Q: What is the target, and where does the antibody sit on it?

A: It is a Novosphingobium protein containing a cro/C1-type helix-turn-helix domain, and the sequence used may be just one domain. The site spans helices and loops, mixing hydrophobic side chains, exposed backbone and arginines.

Q: Here is the target: METAPTRYEALQQVAARFPSQQAMADAFGVSQPTIWRWLNQAKQIPPTFALLAESLTGISRHHLRPDIYPPEIPAAPARFCGVDHTGPLVAFNRGAALRDGASV

And here is the starting antibody Fv: VH: QVQLVQSGAEVKKPGSSVKVSCKASGYTFTIYEMHWVRQAPGQGLEWIGYIEPYDGYAEYNQNFKDKATITADESTNTAYMELSSLRSEDTAFYFCARSTFEFDYWGQGTTVTVSS VL: DIQLTQSPSSLSASVGDRVTMSCKSSQSVLWPFYNLNKLAWYQQKPGKAPKLLIYWASSLESGVPSRFSGSGSGTDFTLTISSLQPEDIATYYCHQFKNGNTFGGGTKLEIK

Modelled complex:
């Protein structure tokens, strides 16, 4: 039975989807030293970037930051998952809304 | 509702230090960055630096890295900025602002006056 | 370091006028992956904190009147007030968050 990855293992899985730390930095809109700091010092993704990381790589927000995004209860409609709308979702929704042409 | 409430006005002598607080409410404090911005009387806005409250990482405008120290206390949802070795040129309004990218909520500002 | 130059530094207009002001950056503020410009506009009234008006160069913040709009891309940006109102007396700042954080010098708007 596989165990869920740690926050650091999940972050490492995100990083593995990019050919370099610079490529990851470009996709996240941060500097390459910031990516290095996440991987080598913080050893977890910042809360503000968890949803973006999931969007870019498919690595679950629930593995990246289970402290912010507890394991999801199956069958709940997305609008009833209130935990993920308070912070990074707001920032990502602004970006996602612009990409999709929707506001809010 | 999101609110950022800053500490009151300060009058300080040159050479001393001051610590301004910014208490956050209405959101999860550890998710957002907290930034500090200076505005000298009649002048524009100048970015000082920021903190990531969840791990205490702070980063500074090069012009302020020997002047400002930014900290956060997760237990009280409060960010702090300390200015050291105050000079008359440090007389300004100081704002905290919440950020993920742009600065969407701002504190009311704290006046710091440095005079003999 | 990305510098922002706003012009004019001040302007005066009548109620109902269409008002435009400019913000130019020394380097592109474009985030190419999403085709988003990392630029915002703020309104600051005397004695008050800045208030966010526009983010991503052209997206209107919730609760901001629709007479405000932003446009531009890369290095050249414009804030427009389609029909100036008395309550729009303020100084307007642009802000880049592509690399660090930089504000323009501001455009002070007065009503004749």

How should I read the results?

A: Structures and the effects of substitutions all come from computational prediction, not measurement. Numbering is sequential along each chain, not an antibody scheme. Binder residues are labelled heavy-chain or light-chain; unlabelled residues are the target's. Each mutant is built on and compared with the working design, the best so far.

Q: Heavy-chain Tyr54, in CDR-H2, rests on Gln44, Pro46 and Pro47, while heavy-chain Phe101, in CDR-H3, has no lasting contact. Could heavy-chain Tyr54Trp/Phe101Tyr weaken the interaction?

A: Unlikely; it is predicted to strengthen it greatly, and becomes the working design. The tryptophan covers the same residues, and the tyrosine hydrogen-bonds to the Phe28 backbone and lies against Phe49. Heavy-chain Ile31 also gains a backbone hydrogen bond to Thr48. A broader ring and a new polar anchor could both help, but their shares are unknown.

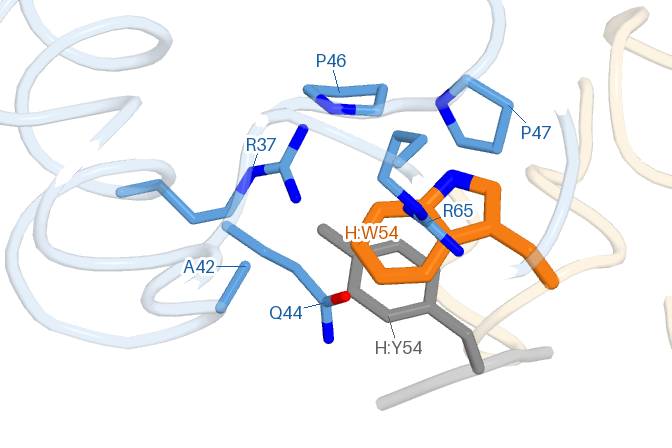
Heavy-chain Tyr54Trp, old side chain in gray and new in orange, with target residues including Gln44, Pro46 and Pro47 in blue. Dashes in these pictures mark polar contacts in a single prediction; some don't hold up in repeat predictions, and the text doesn't count them.

Q: Heavy-chain Tyr101 now touches Phe28 and Phe49, and light-chain Tyr55, in the framework, grazes Arg99. Hypothetically, would heavy-chain Tyr101Ala with light-chain Tyr55Leu make binding worse or better?

A: Worse, by prediction. Neither replacement holds a contact, and heavy-chain Ile31 loses its bond to Thr48. Alanine cannot span the gap the tyrosine filled, a plausible cause, though both substitutions may contribute.

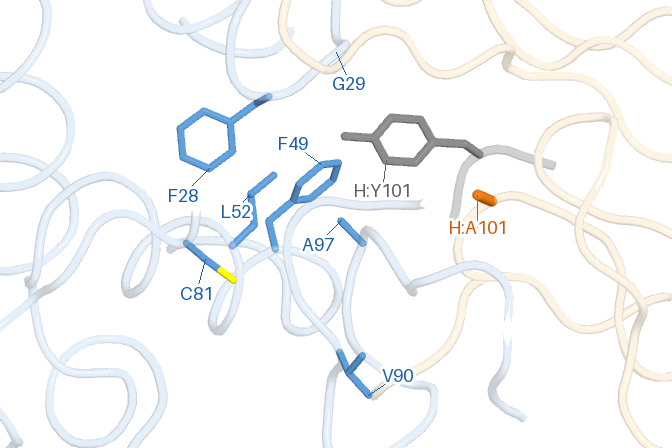
Heavy-chain Tyr101Ala, with target residues including Phe28 and Phe49.

Q: Heavy-chain Glu102, in CDR-H3, forms a salt bridge with Arg94. Will heavy-chain Glu102Tyr let the binder engage more strongly?

A: Yes, more strongly in the model, and it is carried forward. The salt bridge disappears and the tyrosine finds no steady partner, so the contacts do not explain the gain. That charge pair appears dispensable.

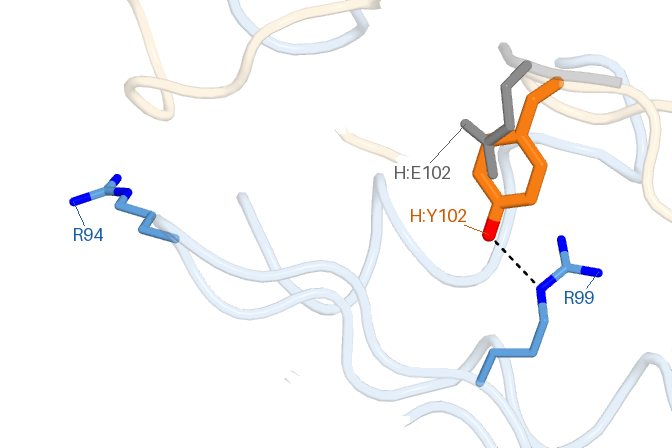
Heavy-chain Glu102Tyr, with the target's Arg94 and Arg99.

Q: Heavy-chain Tyr57, in CDR-H2, lies against Arg37. Light-chain Tyr34, in CDR-L1, hydrogen-bonds to the Ala27 backbone and touches Phe92. Is binding gained or reduced with heavy-chain Tyr57Phe and light-chain Tyr34Ser?

A: Predicted binding is reduced. The phenylalanine still meets Arg37, but the serine loses both partners, and heavy-chain Trp54 slips off Gln44. Removing the light-chain ring is the likelier cause, though it is not isolated.

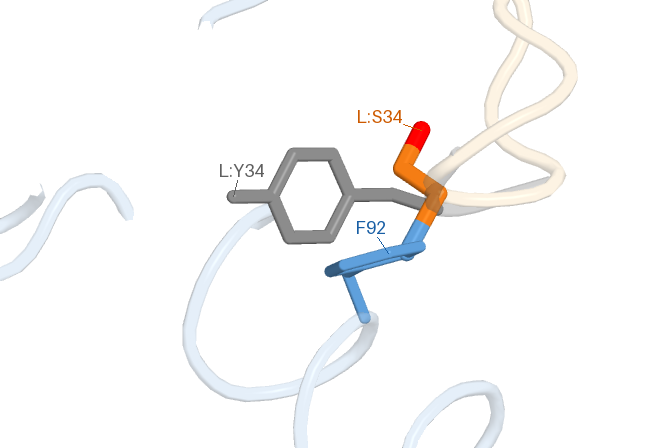
Light-chain Tyr34Ser beside the target's Phe92, with the old binder laid onto the new pose.

Q: Heavy-chain Tyr57 therefore stays against Arg37. Is heavy-chain Tyr57Asp deleterious?

A: Yes, it is predicted to be severely so. Despite its opposite charge, the aspartate makes no lasting contact. Heavy-chain Glu52 loses its salt bridge to Arg37, and heavy-chain Tyr101 leaves Phe49. The ring probably supports the arginine in a way a short acid cannot.

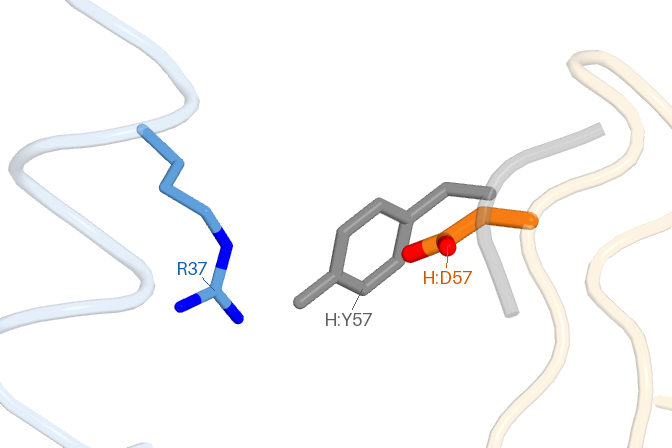
Heavy-chain Tyr57Asp, with the target's Arg37.

Q: Heavy-chain Thr30, in CDR-H1, only brushes Pro47 and Ile68, and light-chain Tyr34 still meets Ala27 and Phe92. Characterise the outcome of heavy-chain Thr30Ile with light-chain Tyr34Phe.

A: Predicted binding is essentially unchanged, so neither is kept. The isoleucine settles on Ile68, while the phenylalanine gives up the hydrogen bond and moves to Leu52. New hydrophobic contacts may simply balance those lost.

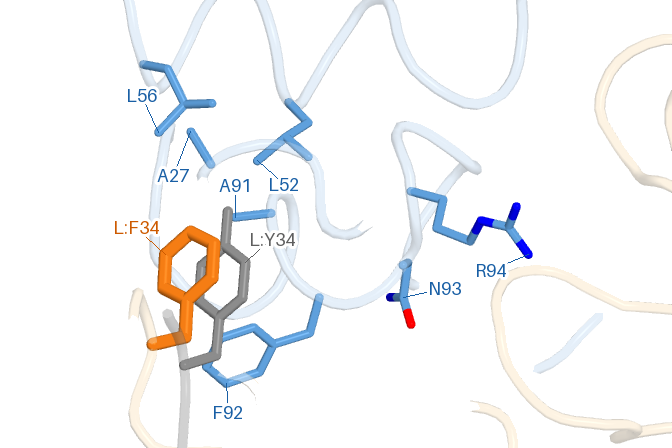
Light-chain Tyr34Phe, with target residues including Ala27, Leu52 and Phe92.

Q: Light-chain Phe33, in CDR-L1, touches Asp26, Ala27 and Leu56. Could light-chain Phe33Glu weaken the interaction?

A: Unlikely; the prediction stays similar, and the working design stands. The glutamate keeps only Asp26, an unfavorable like-charge neighbor. Light-chain Tyr34 gains packing against Ala27, which may compensate.

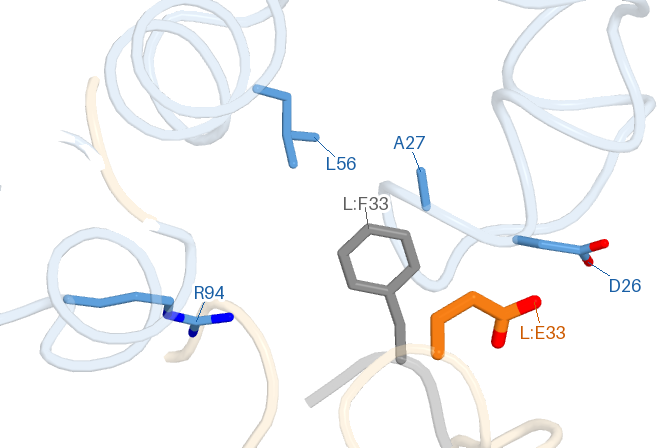
Light-chain Phe33Glu, with target residues including Asp26, Ala27 and Leu56.

Q: Light-chain Trp31, also in CDR-L1, hydrogen-bonds to the Asp26 backbone and covers Phe28, Gly29 and Phe92. Would light-chain Trp31Tyr make the binder worse or better?

A: Much worse, in the model. The tyrosine hydrogen-bonds to the backbone of Ala25, Asp26 and Gly29, but loses both phenylalanines. The broad hydrophobic face of tryptophan seems to matter more here than extra hydrogen bonds.

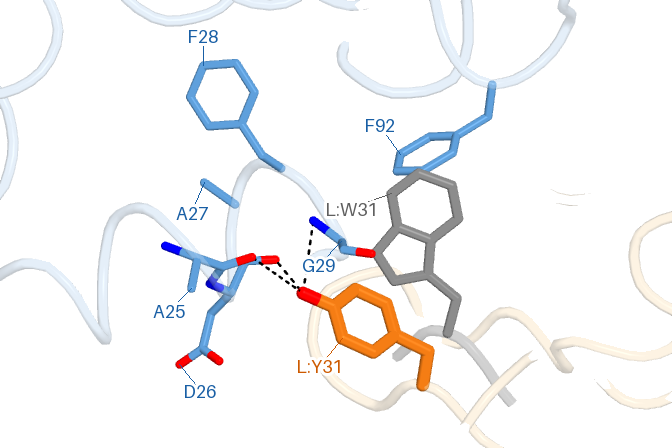
Light-chain Trp31Tyr, with the target's Ala25 through Gly29 and Phe92.

Q: Heavy-chain Trp54 now spreads over Ala42, Gln44, Pro46, Pro47 and Arg65, while light-chain Ser59, in CDR-L2, has no stable contact. Will heavy-chain Trp54Ser with light-chain Ser59Val give stronger engagement?

A: No, far weaker engagement is expected. The serine keeps only Pro47, and the valine picks up Ala96. Prolines stack well against aromatic rings, so losing the tryptophan probably dominates, though the pair is not separated.

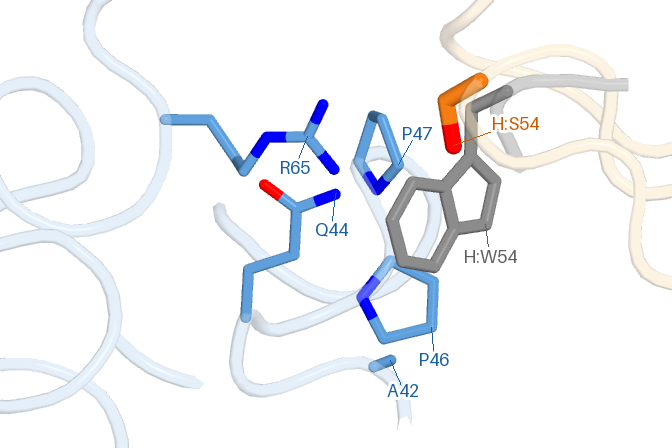
Heavy-chain Trp54Ser, with the target's Ala42, Gln44, Pro46, Pro47 and Arg65.

Q: Heavy-chain Thr30 still skims Pro47 and Ile68. Is binding gained or reduced with heavy-chain Thr30Tyr?

A: Reduced, according to the prediction. The tyrosine hydrogen-bonds to Arg65 and Asp67 and leans on Ile68. However, heavy-chain Ile31 loses its bond to Thr48, heavy-chain Thr100 leaves Thr48, and heavy-chain Trp54 leaves Gln44. The large ring may win its contacts by displacing its neighbors.

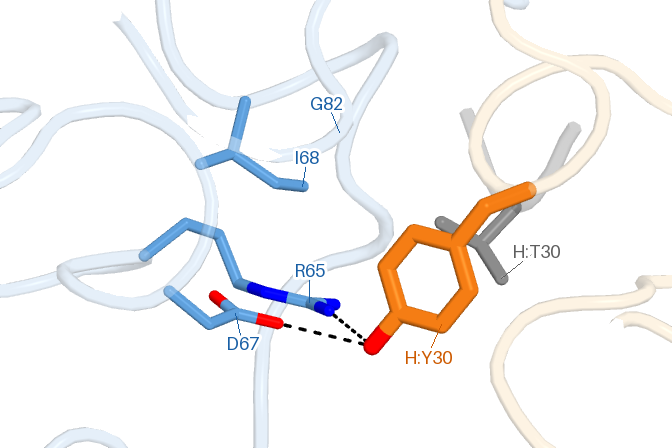
Heavy-chain Thr30Tyr, with target residues including Arg65, Asp67 and Ile68.

Q: In the working design, neither heavy-chain Asp104, in CDR-H3, nor light-chain Leu60, in CDR-L2, holds a target contact. Is heavy-chain Asp104Tyr with light-chain Leu60Phe deleterious?

A: Yes, strongly so in the prediction. The tyrosine reaches His85, the phenylalanine finds no partner, and heavy-chain Tyr101 comes off Phe49. Either bulky replacement might disturb the loops indirectly.

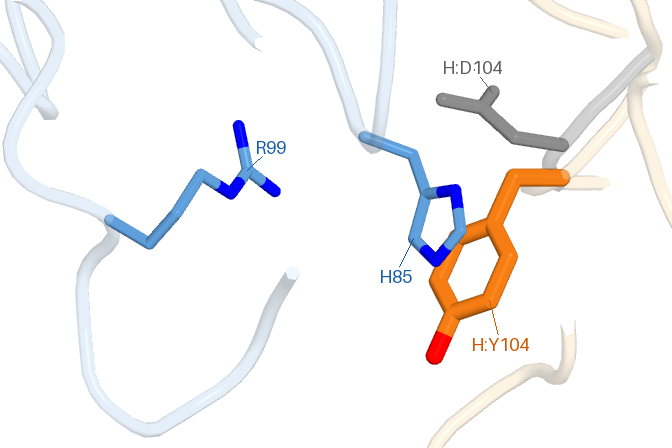
Heavy-chain Asp104Tyr, with the target's His85 and Arg99.

Q: Heavy-chain Glu52, in CDR-H2, forms a salt bridge with Arg37. Characterise the outcome of heavy-chain Glu52Leu.

A: Predicted binding is severely impaired. The model cannot place this mutant reliably, so no new contacts can be read. Leucine cannot pair with a positive charge, which suggests this salt bridge anchors the complex.

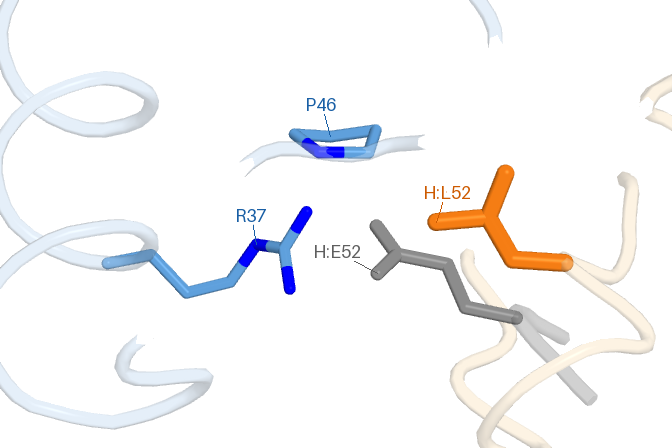
Heavy-chain Glu52Leu, with the target's Arg37 and Pro46.

Q: Heavy-chain Glu33, in CDR-H1, has no lasting contact, and light-chain Tyr34 retains Ala27 and Phe92. Could heavy-chain Glu33Met with light-chain Tyr34Phe weaken the interaction?

A: Unlikely; it is predicted to strengthen it, and becomes the working design. The methionine reaches Phe49, and the phenylalanine nestles against Leu52, Ala97 and Leu98. Both put nonpolar side chains on nonpolar surface. Light-chain Tyr34Phe brought no gain in its earlier pairing, which hints at the methionine, but neither appears alone.

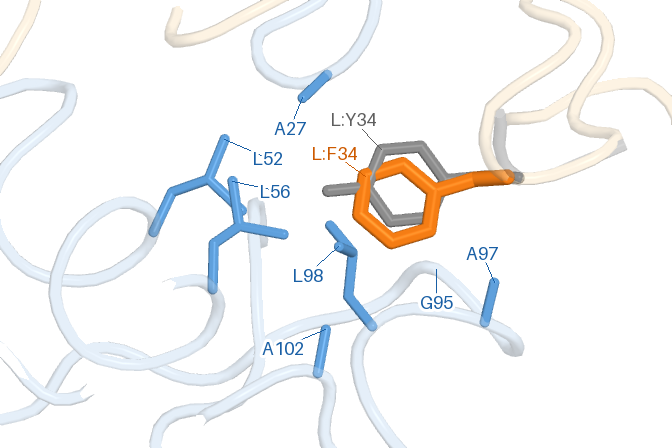
Light-chain Tyr34Phe, with target residues including Leu52, Ala97 and Leu98.

Q: Light-chain Glu61, in CDR-L2, pairs with Arg94 in the starting design but has no steady partner now. Would light-chain Glu61Gln make binding worse or better?

A: Neither, by prediction, so it is not kept. The glutamine also stays out of contact, although light-chain Tyr55 gains a hydrogen bond to Arg94. The charge seems unnecessary here.

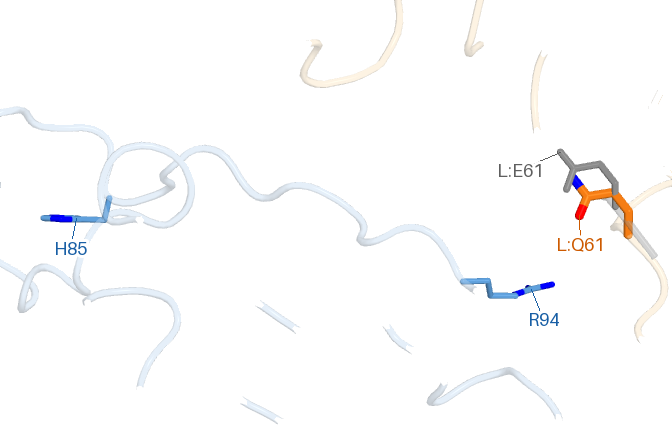
Light-chain Glu61Gln, with the target's His85 and Arg94.

Q: Heavy-chain Met33 rests on Phe49, and heavy-chain Asp104 remains out of contact. Will heavy-chain Met33Ile/Asp104Glu let the binder engage more strongly?

A: No, much less strongly in the model. Neither replacement holds a contact, and the neighboring hold on Thr48 and Gln44 loosens. Branched isoleucine may lack methionine's reach. Yet both mutants that replace heavy-chain Asp104 fare poorly, so that residue could also support its loop.

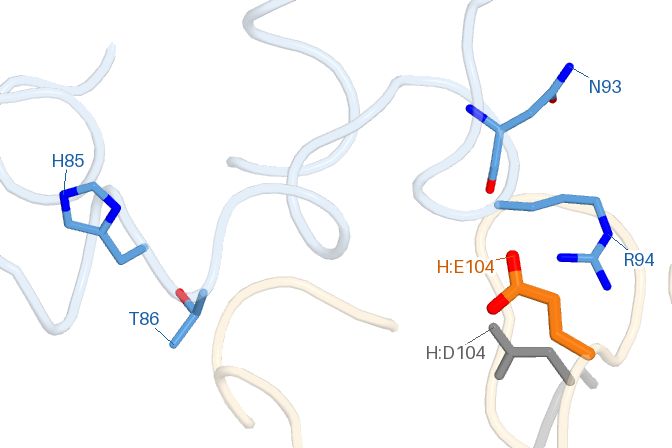
Heavy-chain Asp104Glu, with the target's His85, Thr86, Asn93 and Arg94.

Q: Light-chain Leu36, in CDR-L1, has no persistent target contact. Is binding gained or reduced with light-chain Leu36Val?

A: Neither; predicted binding is about the same, and the working design stands. Valine also stays clear of the target, consistent with a conservative change outside the contact surface.

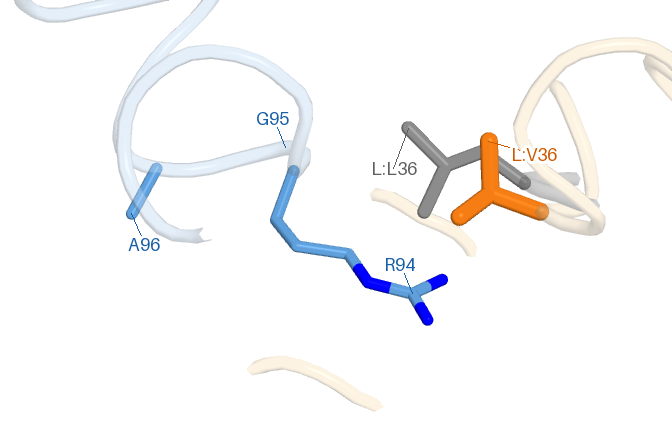
Light-chain Leu36Val, with the target's Arg94, Gly95 and Ala96.

Q: Which design comes out best overall?

A: The one carrying heavy-chain Glu33Met/Tyr54Trp/Phe101Tyr/Glu102Tyr and light-chain Tyr34Phe. It has a confidently modelled interface and is predicted to bind far better than the start.

Its sequence is: VH: QVQLVQSGAEVKKPGSSVKVSCKASGYTFTIYMMHWVRQAPGQGLEWIGYIEPWDGYAEYNQNFKDKATITADESTNTAYMELSSLRSEDTAFYFCARSTYYFDYWGQGTTVTVSS VL: DIQLTQSPSSLSASVGDRVTMSCKSSQSVLWPFFNLNKLAWYQQKPGKAPKLLIYWASSLESGVPSRFSGSGSGTDFTLTISSLQPEDIATYYCHQFKNGNTFGGGTKLEIK

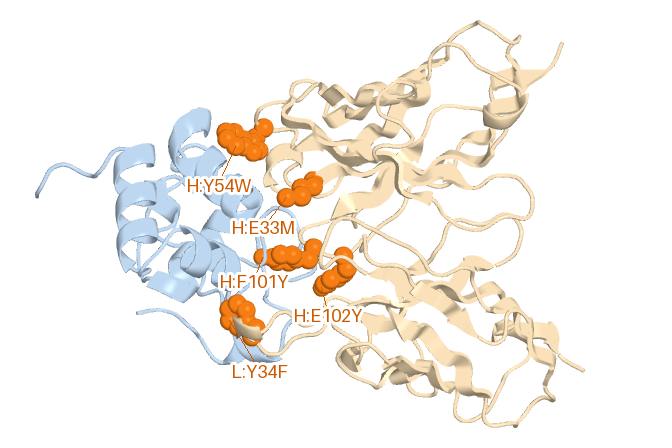
The final complex, with the target in pale blue, the binder in pale orange and side chains that differ from the start as orange spheres.

Q: What does this target want from a binder?

A: The predictions favor an acid at heavy-chain 52 and an aromatic ring at heavy-chain 57, together holding Arg37. They favor tryptophan at heavy-chain 54 over Pro46 and Pro47, and at light-chain 31 over Asp26 through Gly29. Around Phe49, they favor flexible heavy-chain Met33 and heavy-chain Tyr101, which also bonds to the Phe28 backbone. Light-chain Phe34 suits the hydrophobic patch at Leu52, Ala97 and Leu98, and heavy-chain Ile31 and Thr100 hold Thr48. Several of these preferences rest on paired substitutions.

They disfavor shrinking the central aromatics, removing the charge facing Arg37 or placing a bulky ring at heavy-chain 30, and they suggest caution with heavy-chain Asp104. Salt bridges to Arg94 appear optional, and extra hydrogen bonds are not favored when they cost existing packing.